# Mutating an antibody against the Enterocin A immunity protein

The target is the Enterocin A immunity protein of Enterococcaceae, which protects bacteria from their own bacteriocin. The binder is an antibody Fv.

Target sequence: MKDIKILKTQYQILLDNLIHYGDKSNIPQIQTIKYILNLLDSNPDMTQIKTMNESLYPPRGGLGEFYVWDDDYDKRIDLNEPIDKAKSITWEILMKD

Starting antibody: VH: QVQLQQPGAELVKPGASVKLSCKASGYTSPKHFIHWVKQRPGRGLEWIGRIAQNGFNRKYNEKFKSKATLTVDKPSSTAYMQLSSLTSEDSAVYYCARDDSNKHLGLGYWGQGTTLTVSS VL: QAVVTQESALTTSPGETVTLTCRSSTGAITTSNNLNWVQEKPDHLFTGLIGGISNRTPGVPARFSGSLIGDKAALTITGAQTEDEAIYFCALEIGYHHVFGGGTKLTVL

A model of the two together, with the target as the first chain:
């Protein structure tokens, strides 16, 4: 299914950026995304993956507060564009009717 | 043009919570940030935090991280700020403001502000 | 704790050029910073003027310009008008936060 391929790509982007730029507060999101990627490779349960995606965005902390800082504003925008896109694409696939 | 609509006033009791709204009209993009700013008489402006209009990129001033919770309702283009455990120190005018470019520069567009009164 | 400092008050006359400044306790303000200028007119009417040091918000009159002067950011009003009487705030993005200056009350006599 094309959506599964898209989800794998976008979650890998999020994972790579969390590993490279994240801190200890992001360990739960890293673990959750690794588990999502494993499910997408083997036994995709879209209801389970939807629930896990929601857990990435608690009201405080989580992926919603993950943002890569750089003192150079233009570089900061470039670093965050793929992250923001991946959040939106995964949400749109999993969370809309 | 871009307009941000806020209710003019809210009256609440100490200890309660309130949810302030900021409805954007005109051109909107999921990448634009809505900023929240507190103004008390004679105390200048304090930045509370920001949230992207798609709801998935948010940051808080540490001073307010236990007080304020930012959310967005994407279909209505409405940002919300919930203030919890209200005290008299929370009585202020609260503004929402939006950046004025796709590069998230500037605080170009402001709402009229909501005057919050916390009174027993 | 970052502190952003502005002149408390300035007086000018119609037709004159006036420059407001904004200084950061964390060091020099540079072209890599997101520094904004905002105007507050009576009855809490806020309007953004400048973003990212020098980028004028669409619709803002050309007499408003933003620049760097040494370590400080500057807002210059070239040919001040009576309606420019207002309070002007700068806001500097430091880390994830915006820090507002105390505001400069501009009087146009």
């Amino acid at each position: 299914m094309k959506d599964i391929k898209i989800l794998k790509t976008q979650y890998q982007i999020l994972l790579d950026n969390l590993i490279h730029y994240g801190d200890k507060s992001n360990i739960p999101q890293i673990q959750t995304i690794k588990y999502i990627l494993n499910l997408l490779d083997s036994n995709p349960d879209m209801t389970q993956i939807k629930t896990m995606n929601e857990s990435l965005y608690p009201p405080r902390g989580g992926l919603g507060e993950f943002y890569v800082w750089d003192d150079d504003y233009d570089k900061r925008i470039d670093l965050n564009e793929p992250i923001d896109k991946a959040k939106s694409i995964t949400w749109e696939i999993l969370m809309k009717d | 043009q871009v307009q941000l609509q806020q209710p003019g006033a809210e009256l609440v009791k100490p200890g309660a919570s309130v949810k302030l709204s900021c409805k954007a009209s005109g051109y909107t993009s999921p990448k634009h940030f809505i900023h929240w700013v507190k103004q008390r008489p004679g105390r200048g402006l304090e930045w509370i935090g920001r949230i992207a209009q798609n709801g998935f990129n948010r940051k808080y001033n540490e001073k307010f991280k236990s007080k304020a919770t930012l959310t967005v309702d994407k279909p209505s283009s409405t940002a919300y700020m919930q203030l919890s455990s209200l005290t008299s120190e929370d009585s202020a005018v609260y503004y929402c403001a939006r950046d004025d470019s796709n590069k998230h520069l500037g605080l170009g567009y402001w709402g009229q502000g909501t005057t919050l009164t916390v009174s027993s | 704790q970052a502190v952003v400092t502005q002149e408390s008050a300035l007086t000018t006359s119609p037709g004159e050029t006036v420059t407001l400044t904004c200084r950061s306790s964390t060091g020099a303000i540079t072209t890599s910073n997101n520094l904004n200028w905002v105007q507050e007119k009576p009855d809490h009417l806020f309007t953004g003027l400048i973003g990212g040091i020098s980028n004028r918000t669409p619709g803002v009159p050309a007499r408003f310009s933003g620049s760097l002067i040494g370590d400080k950011a500057a807002l210059t009003i070239t040919g001040a008008q009576t309606e420019d009487e207002a309070i002007y705030f700068c806001a500097l993005e430091i880390g994830y936060h915006h820090v507002f200056g105390g505001g400069t009350k501009l009087t146009v006599l």

The site spans helices and loops from Tyr57 to Glu92, mixing aromatic rings, charged side chains and exposed backbone. Antibody residues carry H: (heavy chain) or L: (light chain), and unprefixed residues are the target's. Numbering is sequential along each chain.

All structures and mutation effects here are inferred from computer predictions, not measured. Each trial is compared with the parent sequence, the best design up to that point.

## Trial 1: L:p.Tyr96Ala

L:Tyr96, in CDR-L3, lies against Tyr67 and Trp69 and hydrogen-bonds to the Tyr67 backbone. With alanine installed, the antibody is predicted to be a superior binder, and this becomes the parent sequence.

Alanine keeps only the Trp69 contact, and contacts elsewhere with Arg60, Glu65 and Tyr73 also lapse. These losses do not explain the gain, though the tyrosine may have been crowding the site.

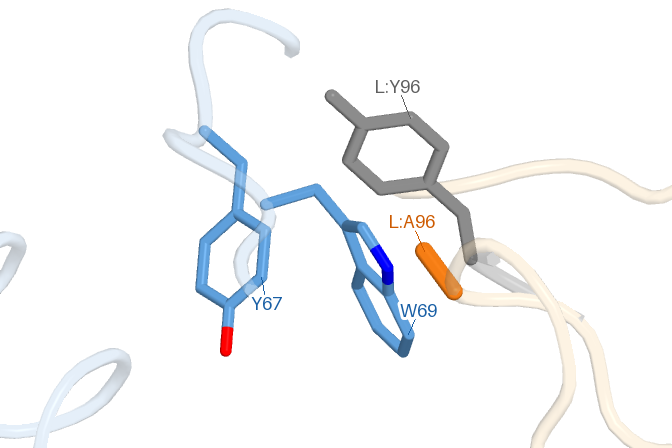
L:p.Tyr96Ala beside Tyr67 and Trp69, with the old side chain gray, the new one orange and target residues blue. Here and below, any dashes link polar atoms that lie close in one sampled model; some don't hold up in repeat predictions, and the text doesn't count them.

## Trial 2: H:p.Leu105Phe and L:p.Ala96Arg

H:Leu105, in CDR-H3, rests on Tyr73, while L:Ala96 touches Trp69. From what the model says, the pair likely leaves binding about the same, so the parent stays.

Arginine still meets Trp69, but phenylalanine finds no lasting partner. L:Asn34 regains Tyr73 and H:Asn57 bonds to Asp84. The mutations could be individually neutral or could offset each other.

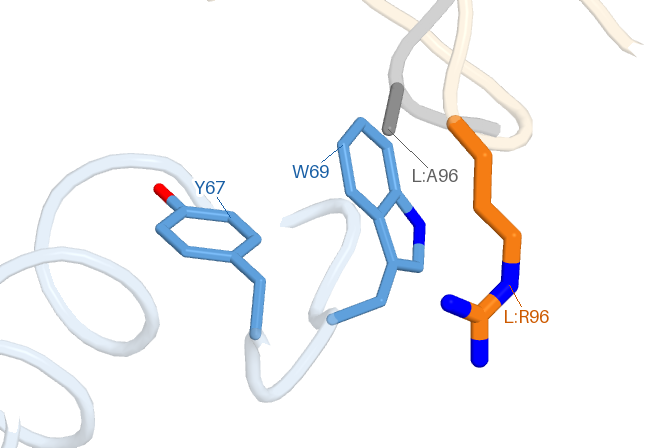
L:p.Ala96Arg with Tyr67 and Trp69.

## Trial 3: H:p.Arg58Lys

H:Arg58, in CDR-H2, hydrogen-bonds to the backbone of Pro58, Pro59 and Gly61. It also lies against Gly64, pairing with it backbone to backbone. The computed verdict on lysine is a looser binder than the parent.

Of those contacts, only the backbone pairing survives. Since the charge is unchanged, the loss probably reflects lysine's poorer ability to reach and span this loop.

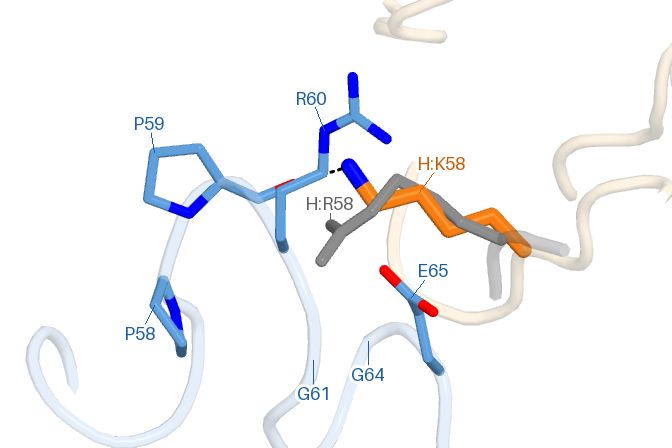
H:p.Arg58Lys with Pro58, Pro59, Arg60, Gly61, Gly64 and Glu65.

## Trial 4: H:p.Lys103Leu

H:Lys103, in CDR-H3, leans on Tyr73 and Ile77 and bonds to Tyr73 through its backbone. With leucine in place, the model expects an equivalent binder, and the parent is retained.

Leucine holds no persistent contact, but H:Ser101 now bonds to Tyr73 and H:Lys74 forms a salt bridge with Glu92. Such rearrangements may make up for the lysine.

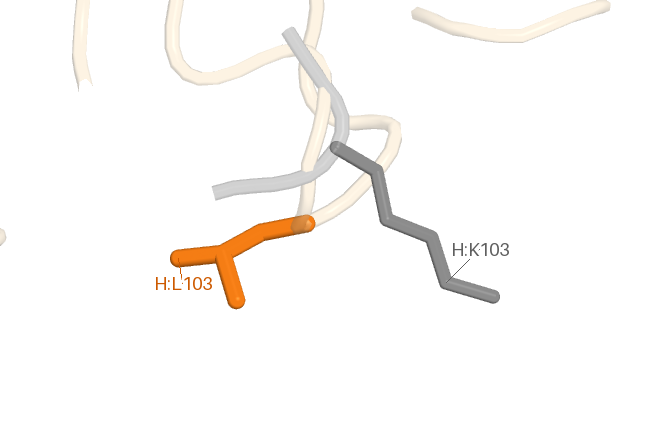
H:p.Lys103Leu, with the old binder laid onto the new pose and no target residue close enough to draw.

## Trial 5: H:p.Leu105Ala

This mutation trims H:Leu105, which sits against Tyr73, to a methyl group. According to the model, it likely diminishes binding.

Alanine no longer engages the target. L:Asn34 picks up Tyr73, but apparently cannot replace the leucine's hydrophobic bulk.

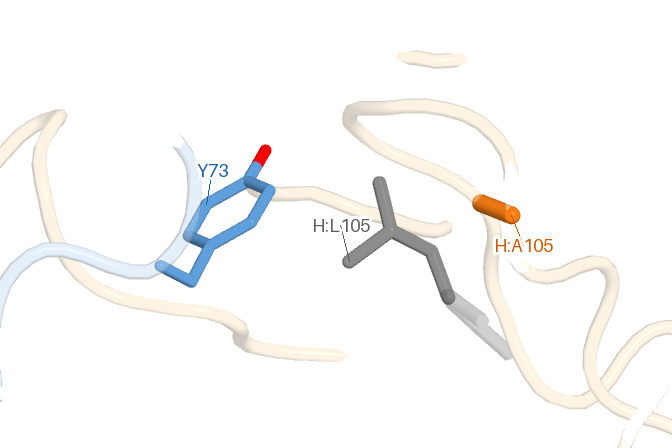
H:p.Leu105Ala next to Tyr73.

## Trial 6: H:p.Leu105Gly

Glycine removes the H:Leu105 side chain that meets Tyr73 altogether. The variant comes out weaker than the parent in the prediction.

The glycine backbone hydrogen-bonds to Tyr73, seemingly too little to repay the lost bulk. Glycine may also make the loop more flexible.

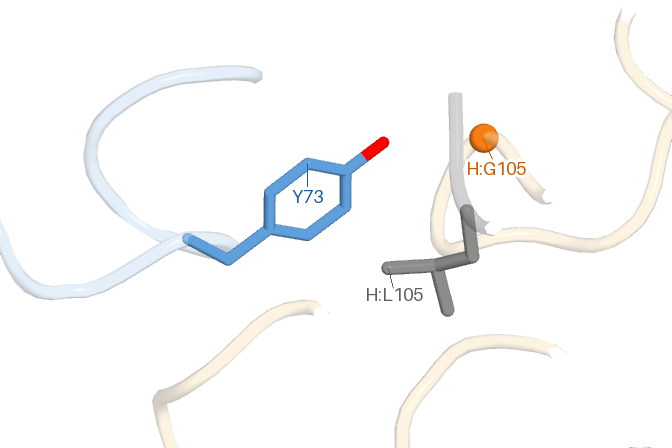
H:p.Leu105Gly next to Tyr73.

## Trial 7: H:p.Asn57Gln and L:p.Glu93Leu

H:Asn57, in CDR-H2, touches Tyr67. L:Glu93, in CDR-L3, lies on Trp69 and forms a salt bridge with Arg76. With both mutations installed, the predicted binder is far inferior.

Glutamine keeps Tyr67 and bonds to Asp84, while leucine keeps Trp69 but cannot pair with Arg76. H:Arg58 also loses Gly61. The broken salt bridge is a plausible cause, although either mutation could contribute.

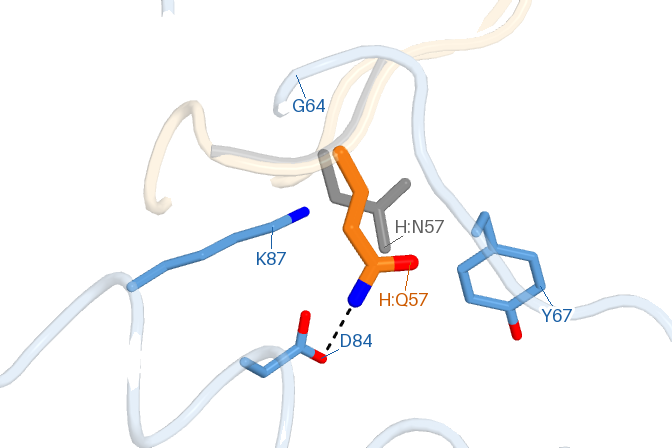
H:p.Asn57Gln with Gly64, Tyr67, Asp84 and Lys87.

## Trial 8: H:p.Lys31Phe

H:Lys31, in CDR-H1, has no consistent contact with the target. The model indicates that phenylalanine here likely weakens binding greatly.

The variant cannot be placed reliably on the target, so contacts offer no explanation. One possibility is that a positive charge suits the nearby acidic surface, around Glu81, better than an aromatic ring.

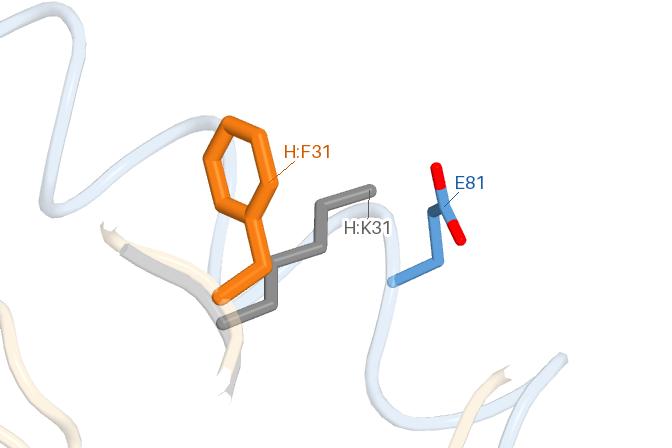
H:p.Lys31Phe near Glu81, with the variant laid onto the earlier design's pose.

## Trial 9: L:p.Glu93Gln and L:p.Ile94Ser

L:Glu93 engages Trp69 and Arg76, while its neighbor L:Ile94 only grazes Trp69. The predicted result for this pair is looser binding than the parent's.

Glutamine preserves the Trp69 contact but not the salt bridge, and serine drops out of contact. Across the interface, H:Asn57 gains hydrogen bonds as H:Phe56 loses part of its hold. The missing negative charge is again a suspect, but the serine prevents a clean test.

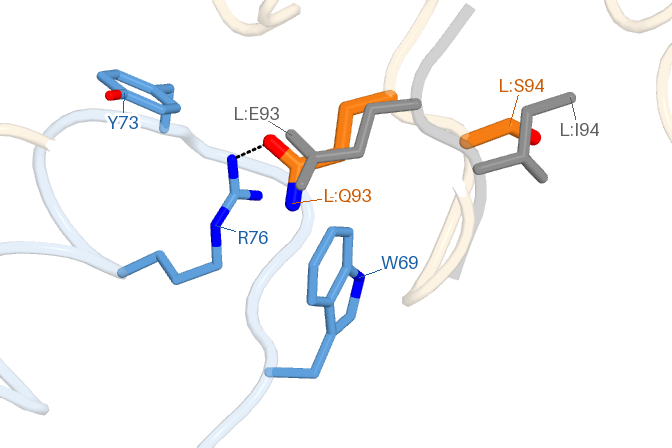
L:p.Glu93Gln and L:p.Ile94Ser with Trp69, Tyr73 and Arg76.

## Trial 10: H:p.Asn57Gln and L:p.Ala96Met

H:Asn57 contacts Tyr67 and L:Ala96 contacts Trp69. With both side chains lengthened, the antibody is expected to be an inferior binder.

Glutamine again reaches Tyr67 and Asp84, while methionine loses Trp69. H:Arg58 gives up its Gly61 bond, as in trial 7, along with its packing on Gly64. The longer amide may disturb its neighbor, though methionine could share the blame.

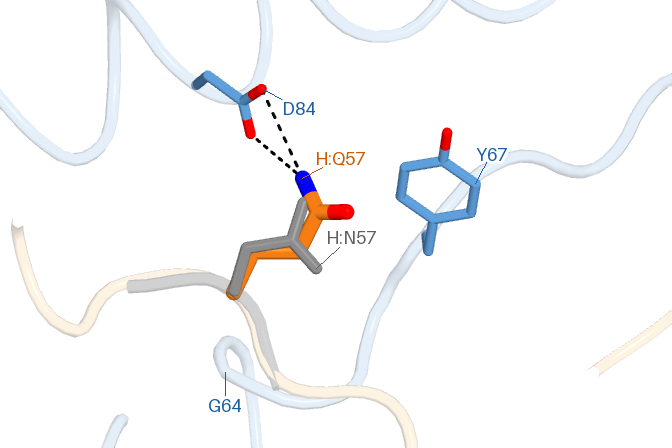
H:p.Asn57Gln with Gly64, Tyr67 and Asp84.

## Trial 11: H:p.Phe56Val and L:p.Ile94Leu

H:Phe56, in CDR-H2, nestles among Tyr57, Lys87, Ser88 and Trp91, with a backbone hydrogen bond to Lys87. L:Ile94 brushes Trp69. By the model's account, these mutations together likely reduce binding.

Valine retains Tyr57 and Trp91 but loses Lys87 and Ser88, whereas leucine skims Trp69 much as before. Valine may be too short for the pocket, although its effect is not isolated.

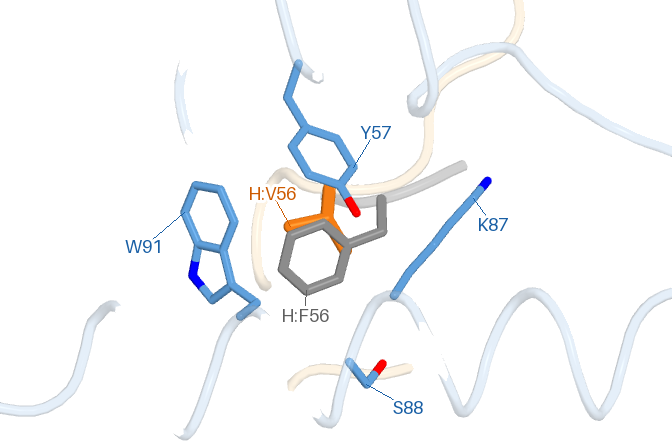
H:p.Phe56Val with Tyr57, Lys87, Ser88 and Trp91.

## Trial 12: H:p.Asn57Leu

Leucine replaces H:Asn57, which lies against Tyr67, with a nonpolar side chain of similar shape. The computed outcome is a much looser binder.

No dependable pose emerges. Asparagine bonds to Asp84 in several other models, so a side chain unable to hydrogen-bond may fit this polar spot poorly.

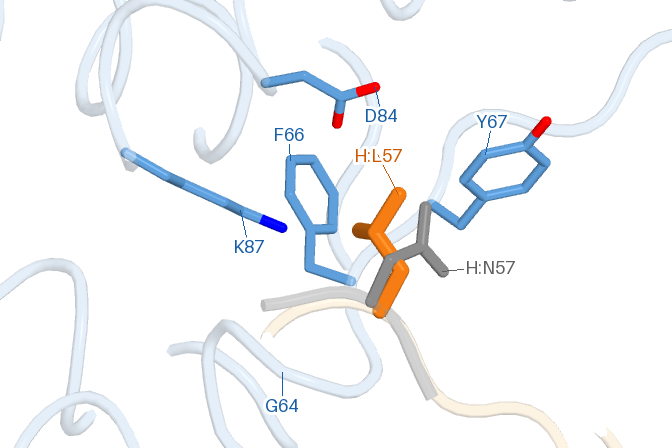
H:p.Asn57Leu with Gly64, Phe66, Tyr67, Asp84 and Lys87.

## Trial 13: H:p.Leu105Tyr

Here H:Leu105, in contact with Tyr73, becomes a polar aromatic residue. With tyrosine installed, the binder is predicted to be equivalent, and the parent stands.

Like phenylalanine earlier, tyrosine makes no stable target contact, while L:Asn34 meets Tyr73 and H:Tyr60 meets Arg60. Large residues fare better here than alanine or glycine, perhaps because bulk supports the loop even without touching the target.

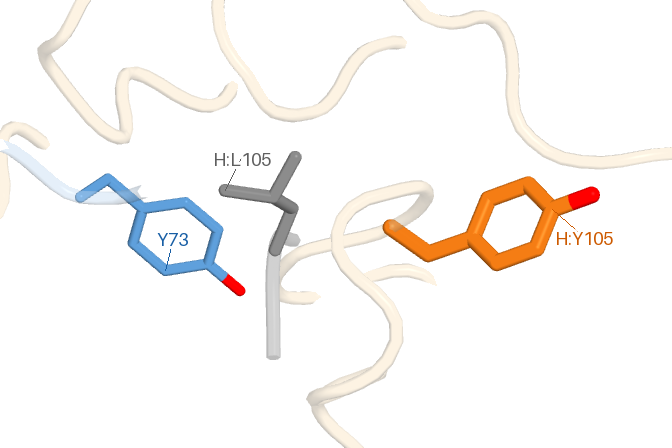
H:p.Leu105Tyr next to Tyr73.

## Trial 14: L:p.Glu93Lys

This mutation reverses the charge of L:Glu93, the partner of Trp69 and Arg76. From what the model says, it likely diminishes binding severely.

The model finds no convincing arrangement for the complex. Lysine would put a positive charge beside Arg76, presumably turning attraction into repulsion. This single mutation supports the salt bridge explanation for trials 7 and 9.

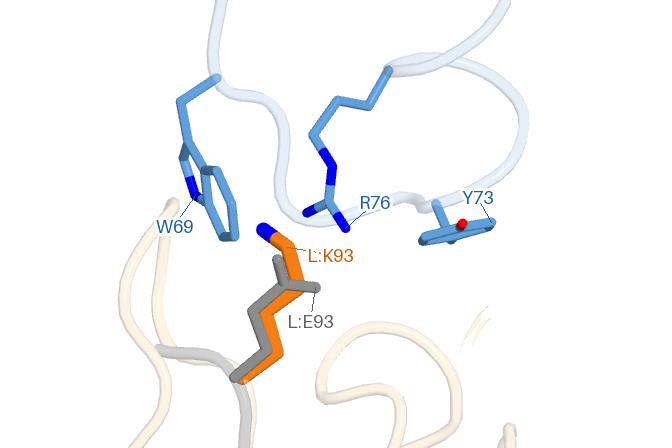
L:p.Glu93Lys with Trp69, Tyr73 and Arg76, the variant laid onto the earlier design's pose.

## Trial 15: H:p.Asn57Asp and L:p.Ser32Gly

H:Asn57 rests on Tyr67, and L:Ser32, in CDR-L1, rests on Asp72. The variant's predicted binding falls far below the parent's.

Its pose is too uncertain for contacts to be read. Aspartate could be repelled by Asp84, but this trial cannot separate that from the loss of the serine.

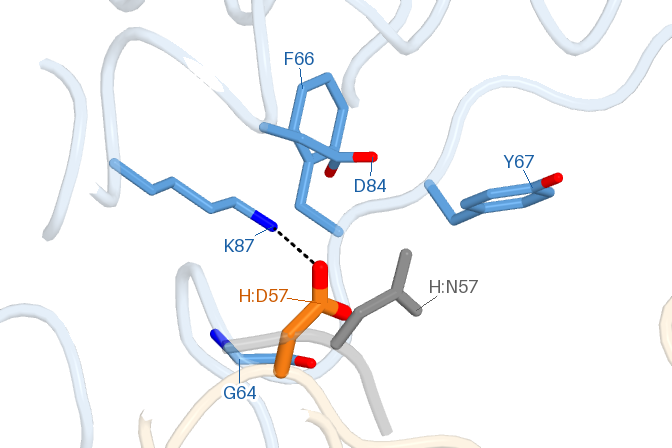
H:p.Asn57Asp with Gly64, Phe66, Tyr67, Asp84 and Lys87.

## Trial 16: H:p.Phe56Leu

H:Phe56 occupies the pocket lined by Tyr57, Lys87, Ser88 and Trp91, its backbone bonded to Lys87. With leucine installed, the model expects a far superior binder, which becomes the parent sequence.

Leucine gives up Ser88 but keeps the other contacts, including those with Lys87 that valine lost. H:Asn57 bonds to Asp84, and H:Arg58 stops packing against Gly64. Contacts alone do not account for so large a gain. Leucine may fit more easily than a rigid ring while reaching farther than valine.

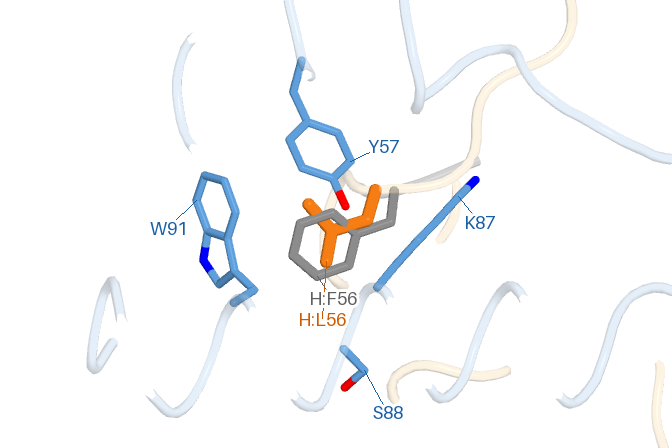
H:p.Phe56Leu with Tyr57, Lys87, Ser88 and Trp91.

## Trial 17: H:p.Pro30Ser and H:p.Arg58Tyr

H:Pro30, in CDR-H1, has no regular target partner. H:Arg58 now bonds to the backbone of Pro58, Gly61 and Gly64. The model suggests that the pair likely enhances binding, and both mutations enter the parent sequence.

Tyrosine keeps the Pro58 and Gly64 bonds, loses Gly61, and lies against Gly64 and Glu65. Serine stays out of contact, but adjacent H:Lys31 forms a salt bridge with Asp84, and L:Ala96 gains Tyr67. The ring may cover the target loop well, and removing proline may free CDR-H1. Neither mutation can take sole credit.

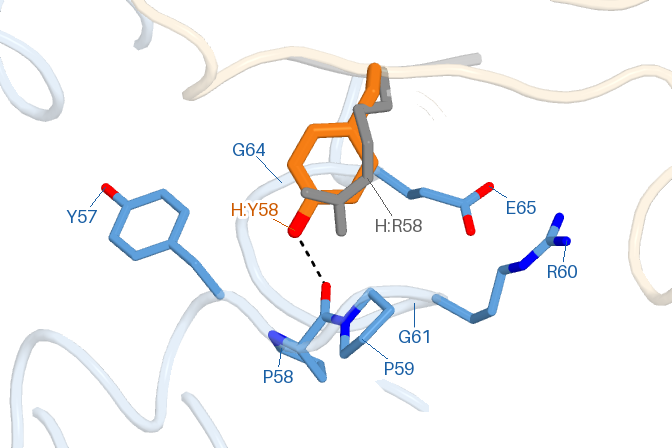
H:p.Arg58Tyr with Tyr57, Pro58, Pro59, Arg60, Gly61, Gly64 and Glu65.

## Trial 18: L:p.Ser32Gly

L:Ser32 now touches and hydrogen-bonds to Asp72, and pairs backbone to backbone with Tyr73. Glycine is computed to bind on a par with the parent, which is kept.

The Asp72 contacts disappear while the backbone pairing remains, suggesting that the side chain adds little. This points to aspartate as the problem in trial 15, although the parent differed then.

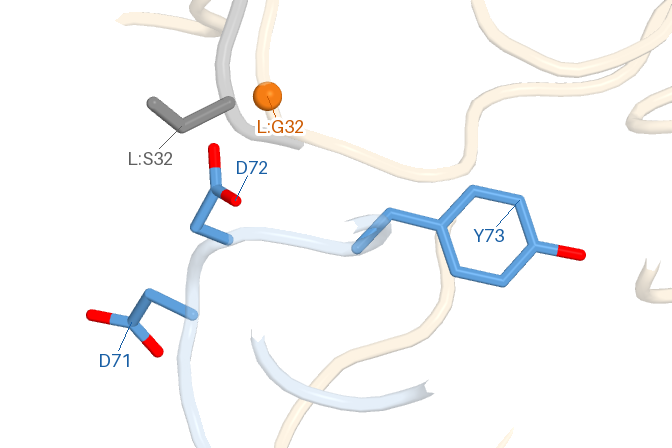
L:p.Ser32Gly with Asp71, Asp72 and Tyr73.

## The resulting design

The best design, from trial 17, carries L:p.Tyr96Ala, H:p.Phe56Leu, H:p.Pro30Ser and H:p.Arg58Tyr. It is predicted to bind far better than the starting antibody, with a confidently modelled interface.

Final antibody: VH: QVQLQQPGAELVKPGASVKLSCKASGYTSSKHFIHWVKQRPGRGLEWIGRIAQNGLNYKYNEKFKSKATLTVDKPSSTAYMQLSSLTSEDSAVYYCARDDSNKHLGLGYWGQGTTLTVSS VL: QAVVTQESALTTSPGETVTLTCRSSTGAITTSNNLNWVQEKPDHLFTGLIGGISNRTPGVPARFSGSLIGDKAALTITGAQTEDEAIYFCALEIGAHHVFGGGTKLTVL

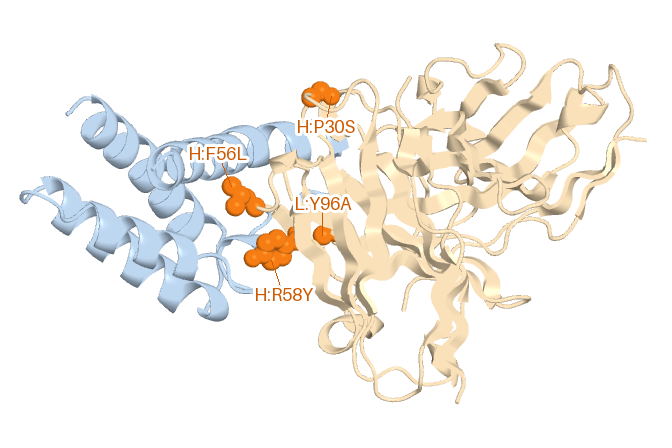
The whole final complex, with the target pale blue, the binder pale orange and side chains that differ from the start as orange spheres.

## What this target wants from a binder

In CDR-H2, the predictions favor leucine at H:56, fitted against Tyr57, Lys87 and Trp91, and asparagine at H:57, bonded to Asp84. At H:58 they favor a large side chain that hydrogen-bonds to the Pro58 backbone and covers Gly64: arginine or, alongside H:Ser30, tyrosine.

They also favor complementary charges, with L:Glu93 opposite Arg76 and H:Lys31 near Asp84. Beside Tyr67 and Trp69, alanine at L:96 is preferred to tyrosine. Near Tyr73, H:105 does best with bulk, whereas the side chains at H:103 and L:32 appear replaceable.

The predictions argue against shrinking H:105, putting lysine at H:58, or using valine at H:56, though valine was tried only in a pair. The largest predicted losses come with replacing H:Asn57, H:Lys31 or L:Glu93.